The target is the bacterial (NiFe) hydrogenase maturation protein HypC: MCLAIPAKVVTIDRSMAKVDMMGNERVVSIDLVPEVTIGEYVLVHAGFAIGIIDAESAKETEELLLEVAMAYEEE

The starting antibody Fv, numbered sequentially along each chain: VH: EVKLEESGGGLVQPGGSLKLSCAASGFTLSDYMMSWVRQTPDKRLELVAATHDLPGVEYYPDSVKGRFTISRDRAKNTLYLQMSSLKSEDTAMYYCTRIPEDTPYLIEYWGQGTLVTVSA VL: DIVMTQSQKFMSTSVGDRVTVTCKASQNVDNVLAWYQQKPGQSPKGLIYSASNRFSGVPDRFIGSGSGTDFTLTISNVQSGDLAEYFCQQGFDELLTFGAGTKLELK

Predicted starting complex, target first:
Amino acid sequence: MCLAIPAKVVTIDRSMAKVDMMGNERVVSIDLVPEVTIGEYVLVHAGFAIGIIDAESAKETEELLLEVAMAYEEE
Amino acid sequence: EVKLEESGGGLVQPGGSLKLSCAASGFTLSDYMMSWVRQTPDKRLELVAATHDLPGVEYYPDSVKGRFTISRDRAKNTLYLQMSSLKSEDTAMYYCTRIPEDTPYLIEYWGQGTLVTVSA
Amino acid sequence: DIVMTQSQKFMSTSVGDRVTVTCKASQNVDNVLAWYQQKPGQSPKGLIYSASNRFSGVPDRFIGSGSGTDFTLTISNVQSGDLAEYFCQQGFDELLTFGAGTKLELK
């Protein structure tokens, strides 16, 4: 398991979900988490939602990812 | 740079078997969704198999399900397609393809193809 | 399965013209649609992904548009090197499907 990015589920259509991932709209497969509902957060890897996480955990992960990205830009 | 190099195509009789290989370079194969797409003589394109290592998924259309198996060798960075019970309608150019990380099921890279001919 | 329909099998054009290739999906595919170019004797080459984004190295005269079920590829200022077959492909389903192709020919 490499890096997984948190995303909020916006809509669900069949086996796909439209998600808000770090401010960007993406389409991901929900085959691995078919129980997910609109408004929940998922971890995304390789175009798949691989787990459902709570909103607090998603925020913490987003903040960490933004900090890492900012550190690389300053180099 | 990304490179996909297919091999193993050839002439085979109906009912026969053949194993295709796709050597990947410039990336780690297990990090991406990979697929095999064939182009029949009438130029129609058709997915025949797709796979991702983590998460571990495999997809097959009904036309080949039970007859074709996609697999990979992580040490060799190589994708395979094992084909069995071959039929004349399996005659096609077989392409190895890579799907990007951030877009489900759109093809980013195509190999050069390897020709499979199934003829009595 | 999601059926992808390219209603024109052949289109005739002249160098410098503007042509529009159409692709219709039988079900909503959002923007998860790609266009490929295939020249004789070659493998397909990516042109457009996510309906409207050009792959690296694709000239800006190739313009993808549409969402949902109706998609177009517009080629402005057609060059002789653009005479090829064009395929759309939906990726909204893991069993991805392709249009039958539209071959662009000189008049």
């Amino acid at each position: 398991m490499c890096l997984a990015i948190p995303a909020k589920v916006v809509t669900i259509d069949r086996s796909m979900a439209k998600v808000d991932m770090m401010g960007n709209e993406r389409v991901v497969s929900i085959d691995l988490v078919p129980e997910v509902t609109i408004g929940e957060y998922v971890l995304v890897h390789a175009g798949f939602a691989i787990g459902i996480i709570d909103a607090e955990s998603a925020k913490e992960t987003e903040e960490l990812l933004l900090e890492v990205a900012m550190a690389y830009e300053e180099e | 740079e990304v490179k996909l190099e297919e091999s193993g195509g050839g002439l085979v009789q109906p009912g026969g078997s053949l194993k295709l290989s796709c050597a990947a370079s410039g990336f780690t194969l297990s990090d991406y969704m990979m697929s095999w797409v064939r182009q029949t003589p009438d130029k129609r394109l058709e997915l025949v198999a797709a796979t991702h290592d983590l998460p571990g998924v495999e997809y097959y259309p009904d036309s080949v399900k039970g007859r074709f198996t996609i697999s990979r060798d992580r040490a060799k960075n190589t994708l395979y397609l094992q084909m069995s019970s071959l039929k004349s309608e399996d005659t096609a150019m077989y392409y190895c393809t890579r799907i990007p990380e951030d877009t489900p099921y759109l093809i980013e890279y195509w190999g050069q193809g390897t020709l499979v001919t199934v003829s009595a | 399965d999601i059926v992808m329909t390219q209603s024109q099998k052949f289109m005739s054009t002249s160098v410098g013209d503007r042509v529009t290739v159409t692709c219709k999906a039988s079900q909503n595919v959002d923007n998860v649609l790609a266009w490929y170019q295939q020249k004789p004797g070659q493998s397909p080459k990516g042109l457009i992904y996510s309906a409207s984004n050009r792959f690296s190295g694709v000239p800006d005269r190739f313009i993808g548009s549409g969402s949902g079920t109706d998609f177009t590829l517009t080629i402005s200022n057609v060059q002789s090197g653009d005479l090829a077959e064009y395929f759309c492909q939906q990726g909204f389903d893991e069993l991805l499907t392709f249009g039958a192709g539209t071959k662009l020919e000189l008049k």

All structures and binding effects here are computed predictions, not laboratory measurements.

Round 1 pairs VH D102S in CDR-H3 with VL G91S in CDR-L3, and the prediction suggests poorer binding than the starting design, our initial reference. One substitution removes a charge and the other gives glycine a side chain. Neither antibody settles into a reliable pose, so contacts cannot explain the difference.

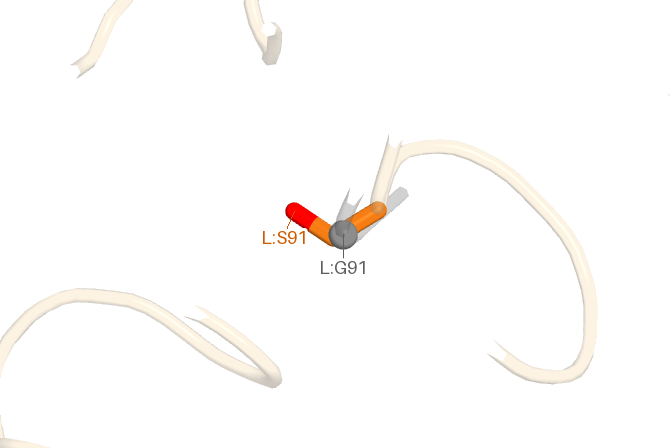
VL G91S, with no target residue close enough to draw; in close-ups the old side chain is gray, the new one orange and target residues blue. Only one of the repeated predictions is pictured each time, with dashes for its possible hydrogen bonds; the description keeps to bonds found in a majority of the models.

With VH Y105L in CDR-H3 and VL N28F in CDR-L1, the binder of round 2 is expected to bind less strongly. Both positions lose hydrogen-bonding groups, but the placement on HypC remains uncertain.

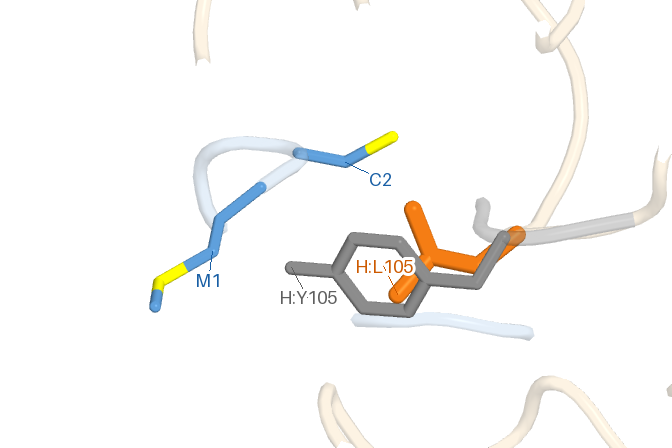
VH Y105L with target M1 and C2, the old binder overlaid on the new pose.

The round 3 variant, VH Y105D with VL D30M in CDR-L1, seems in the model to bind less strongly than the reference. An acid appears on one loop and disappears from another, again without a dependable pose.

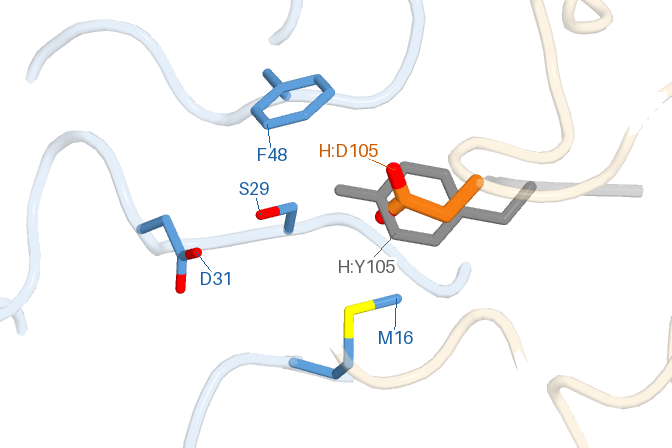
VH Y105D with target M16, S29, D31 and F48.

In round 4, modelling VH L54D in CDR-H2 and VL F92K in CDR-L3 suggests poorer binding. Both trade a hydrophobic side chain for a charge, though there is no settled interface to interpret.

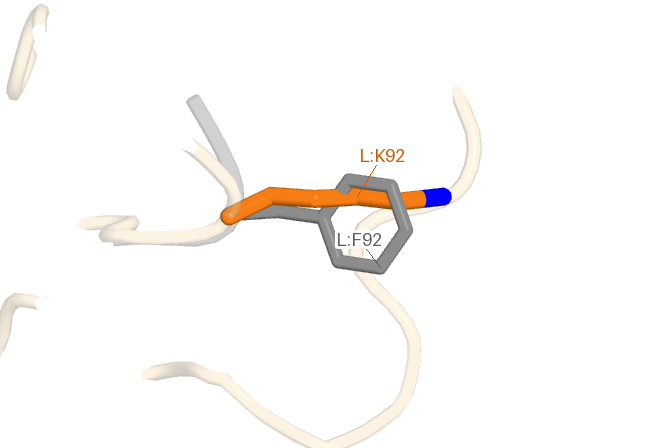
VL F92K, with no target residue close enough to draw.

Given VH Y59W in CDR-H2 and VL F92L in round 5, the antibody is predicted to bind less strongly. One aromatic grows and the other becomes aliphatic. The pose is still unresolved, and the starting design remains the reference.

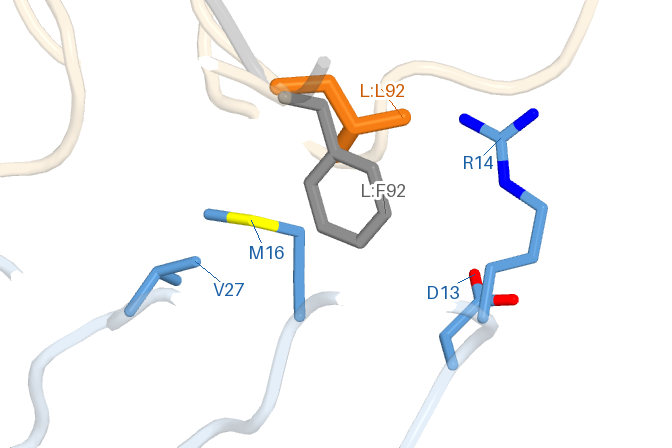
VL F92L with target D13, R14, M16 and V27.

Round 6 combines VH V57I in CDR-H2 with VH Y105R, and this variant appears, by computation, to bind about as strongly as the reference. It has no trustworthy pose either, and is not kept.

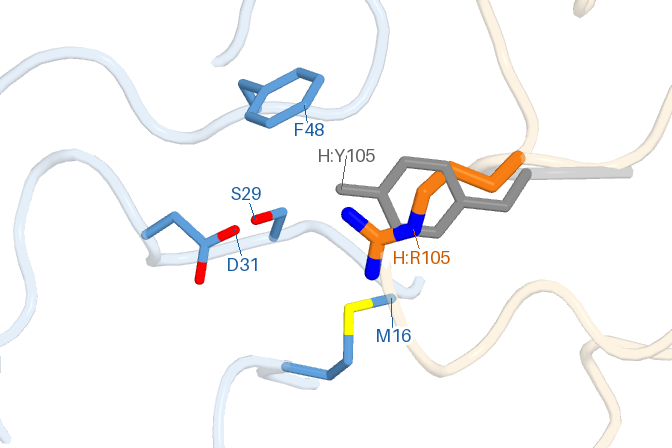
VH Y105R with target M16, S29, D31 and F48.

For round 7, modelling VH V57I with VL E94R in CDR-L3 suggests better binding. A credible pose now emerges. VH I57 rests against target L32 and F48, a hydrophobic pair well suited to isoleucine, while VL R94 just grazes target D31. Reversing the charge near that aspartate may help, but neither substitution is tested alone. This becomes the reference.

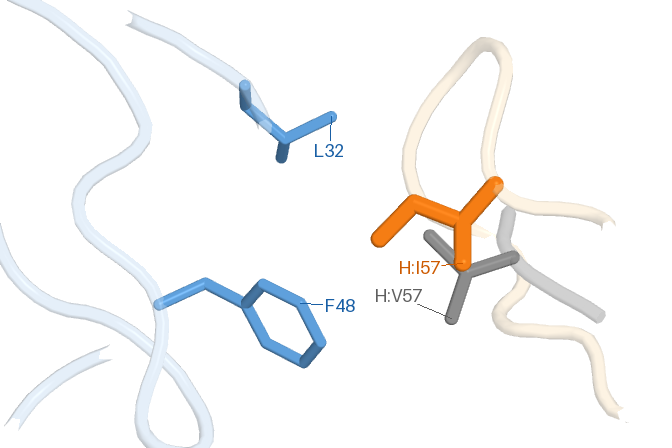
VH V57I with target L32 and F48.

If we introduce VH Y105V and VL D30N, as in round 8, predicted binding is far weaker. In the reference, VH Y105 lies against target M16, S29 and F48 and hydrogen-bonds to S29 and D31, while VL D30 forms a salt bridge with target K18. Valine lacks the ring and hydroxyl, and asparagine lacks the charge. The pose becomes unreliable, and either loss could be responsible.

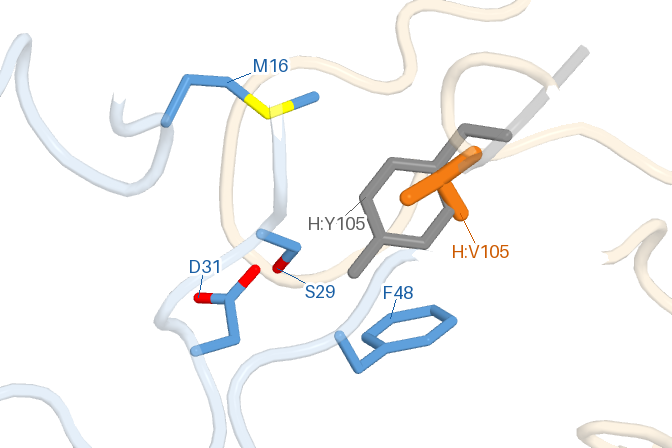
VH Y105V with target M16, S29, D31 and F48.

Round 9 brings VH Y32W in CDR-H1 and VH P55L in CDR-H2, and the variant seems in the model to bind more strongly than the reference. Proline only brushed target L32, whereas leucine nestles against L32, H45 and F48. VH M33 and H52 lose contact with F48, and VH L54 with H45. Position 32 makes no lasting contact with either ring, so the leucine's broader coverage is the likelier explanation, though it is not isolated. Both are carried forward.

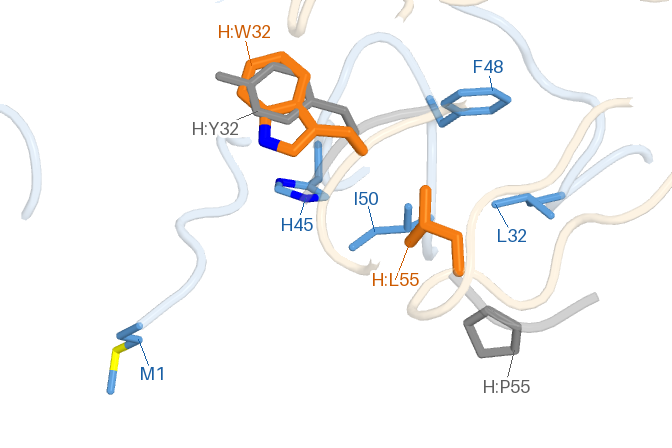
VH P55L and Y32W with target M1, L32, H45, F48 and I50.

The prediction for round 10, VH Y105R with VL D93E in CDR-L3, suggests poorer binding. The arginine forms a salt bridge with target D31 but gives up the tyrosine's packing and its hydrogen bond to S29. VL 93 merely shifts a glancing contact from target S15 to R14. VH M33 regains F48 and VL R94 settles against D31, yet these gains apparently do not make up for the ring.

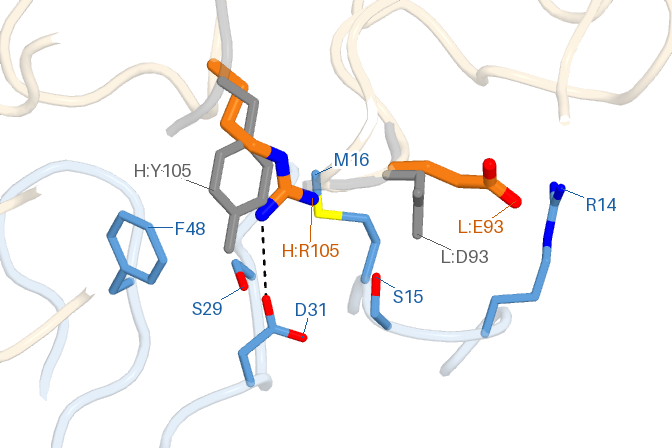
VH Y105R and VL D93E with target R14, S15, M16, S29, D31 and F48.

With VH H52S in CDR-H2 and VL D30Q, the round 11 binder is expected to bind less strongly. VH 52 has no persistent contact before or after. VL Q30 exchanges the salt bridge to target K18 for a hydrogen bond to D13, plausibly a poor trade. Some contacts form elsewhere, but VH L55 loses target H45 and VH Y105 loses S29.

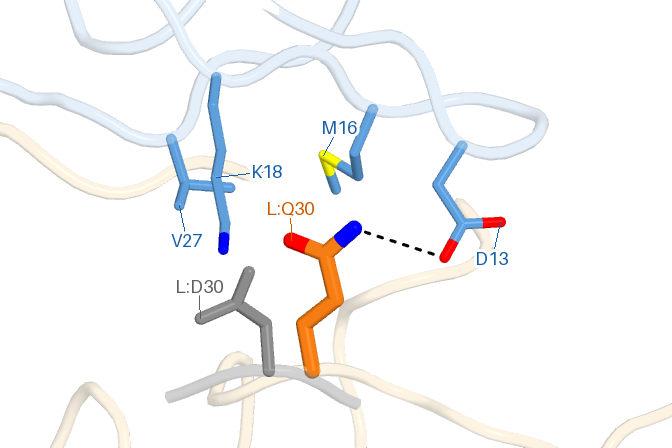
VL D30Q with target D13, M16, K18 and V27.

In round 12, the variant with VH P104W in CDR-H3 and VL D93R appears, by computation, to bind far less strongly than the reference. The proline sat against target M16, S29, G47 and F48, while VL D93 only skimmed S15. The variant has no reliable pose. I suspect there is too little room for tryptophan, although placing an arginine near target R14 could also contribute.

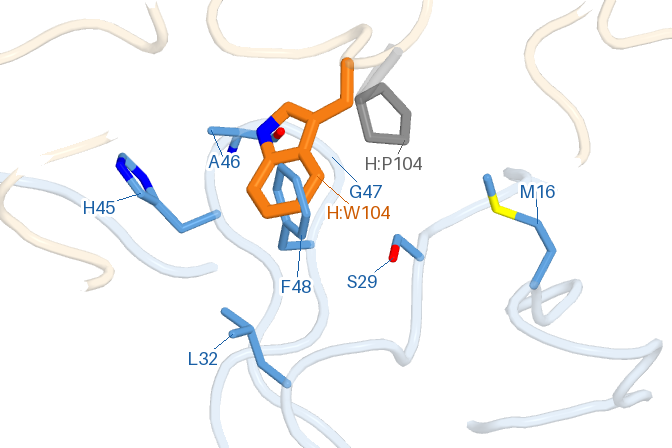
VH P104W, overlaid on the earlier pose, with target M16, S29, G47 and F48.

Modelling round 13, VH E101F in CDR-H3 with VL N28R, suggests essentially unchanged binding. VH 101 swaps a backbone-to-backbone hydrogen bond with target G47 for packing on H45 and A46. VL R28 keeps the backbone hydrogen bond to target R14 and adds a salt bridge to D13, but brings its positive charge close to R14. Even with a new salt bridge from VH D102 to target R26, gains and costs seem to cancel, and the reference stands.

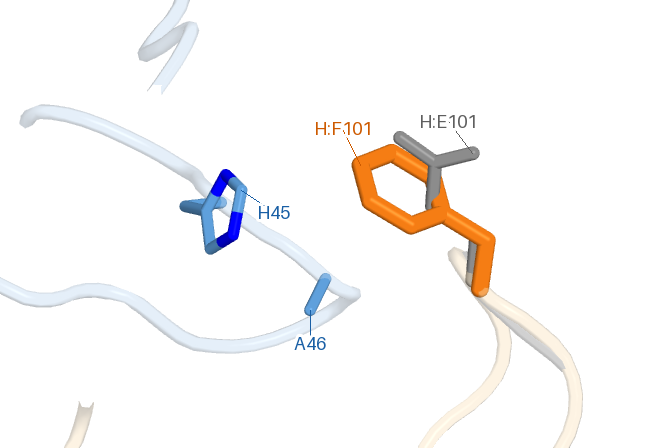
VH E101F with target H45 and A46.

If the binder takes VH E101D, VH Y105N and VL Q27W in CDR-L1, as in round 14, it is predicted to bind less strongly. VH D101 moves its backbone hydrogen bond from target G47 to A46. VH N105 only grazes M16 and F48, with none of the tyrosine's hydrogen bonds. VL W27 leans on target R14 instead of hydrogen-bonding to it, and VL N28 and F92 lose their hold on that arginine. Two parts of the interface thin out together, so the cost cannot be apportioned.

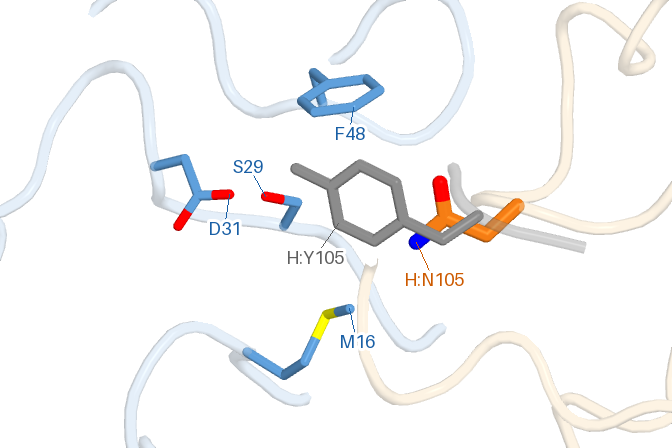
VH Y105N with target M16, S29, D31 and F48.

Round 15 places VH I99D and T103V in CDR-H3, and the variant seems in the model to bind more strongly than the reference. Neither position had a steady contact, and now only V103 lightly meets target A46. VL F92 gains a backbone hydrogen bond to target S15, while VH Y105 lets go of S29. These contacts explain little, and a change in loop shape is only a guess. The pair joins the reference.

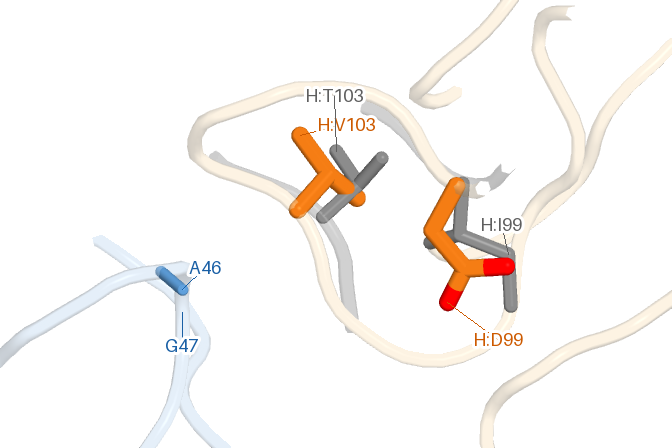
VH T103V and I99D with target A46 and G47.

For round 16, modelling VH D53E and L54F in CDR-H2, together with VH P104A, suggests better binding. E53, like the aspartate, stays clear of the target. F54 reaches target M1, which the leucine did not steadily contact, and methionine is a good partner for an aromatic ring. A104 keeps the contacts with G47 and F48 while losing S29. That fits the idea of a tight site at 104, though credit belongs to the three together. All are kept.

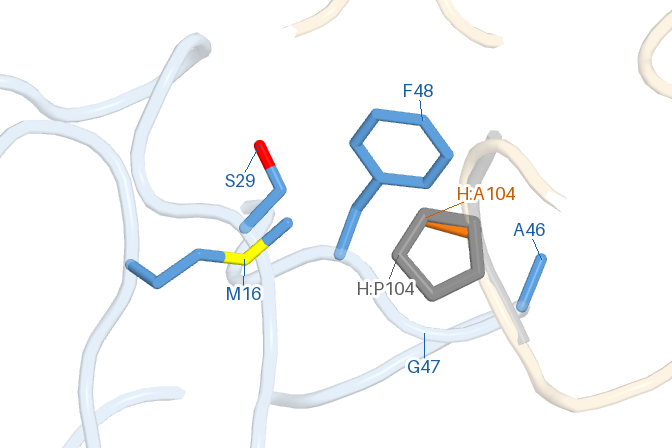
VH P104A with target M16, S29, A46, G47 and F48.

With VH Y105E and VL Q27Y in round 17, the antibody is expected to bind far less strongly. The tyrosine at VH 105 covered target M16, D31 and F48 and hydrogen-bonded to D31. Glutamate scarcely reaches M16 and F48, and its charge is ill suited to a site beside D31. VL Y27 lies against target D13 and R14, moving its hydrogen bond from R14 to D13. VL R94 gains a salt bridge with D31, but VH I57 loses L32, and the backbone hydrogen bonds from VL N28 to R14 and VL F92 to S15 disappear.

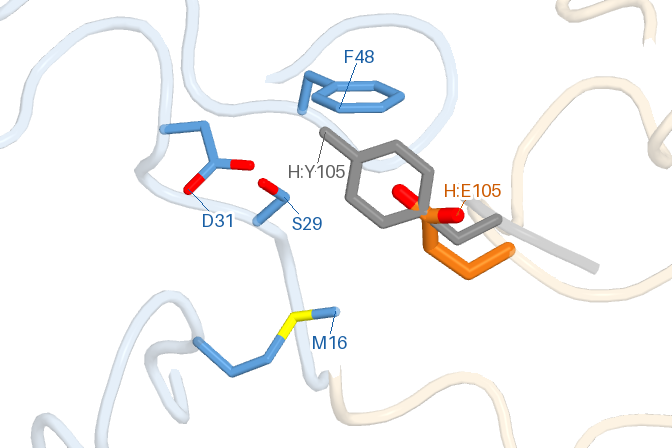
VH Y105E with target M16, S29, D31 and F48.

The best design overall is that of round 16, with a confidently modelled interface and far better predicted binding than the start. It carries VH Y32W, D53E, L54F, P55L, V57I, I99D, T103V and P104A, plus VL E94R.

Its sequence is: VH: EVKLEESGGGLVQPGGSLKLSCAASGFTLSDWMMSWVRQTPDKRLELVAATHEFLGIEYYPDSVKGRFTISRDRAKNTLYLQMSSLKSEDTAMYYCTRDPEDVAYLIEYWGQGTLVTVSA VL: DIVMTQSQKFMSTSVGDRVTVTCKASQNVDNVLAWYQQKPGQSPKGLIYSASNRFSGVPDRFIGSGSGTDFTLTISNVQSGDLAEYFCQQGFDRLLTFGAGTKLELK

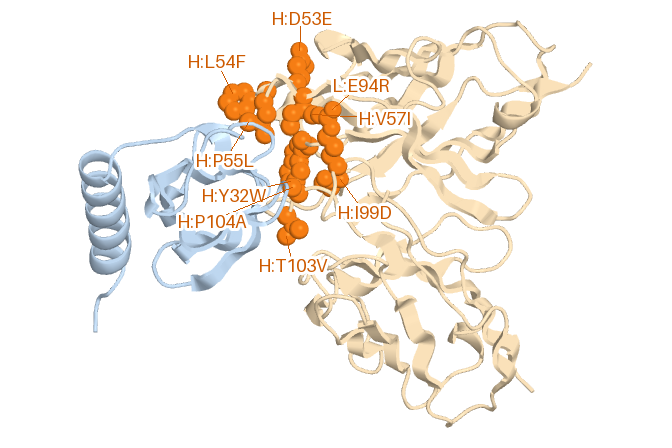
The final complex, with HypC pale blue, the antibody pale orange and side chains that differ from the start as orange spheres.

On HypC, the predictions favor hydrophobic side chains gathered around target F48. VH M33, L55 and I57 all meet it, with L55 and I57 also covering L32, L55 reaching H45, and the aromatic F54 extending the patch to M1. They favor a small residue at VH 104 against G47 and F48, and tyrosine at VH 105, whose ring spans M16 and F48 while it hydrogen-bonds to D31. No variant replacing that tyrosine improves predicted binding, although each carries other substitutions too.

On the VL side, the preferred arrangement has an acid at 30 for target K18, a small hydrophobic V32 against V27, and Q27 and N28 hydrogen-bonding to R14. The aromatic F92 lies across target D13, R14 and M16, with a backbone hydrogen bond to S15. With the caveat that substitutions are only tested in combination, the predictions argue against bulk at VH 104, small or charged replacements at VH 105, neutralizing VL D30, and aromatics at VL 27.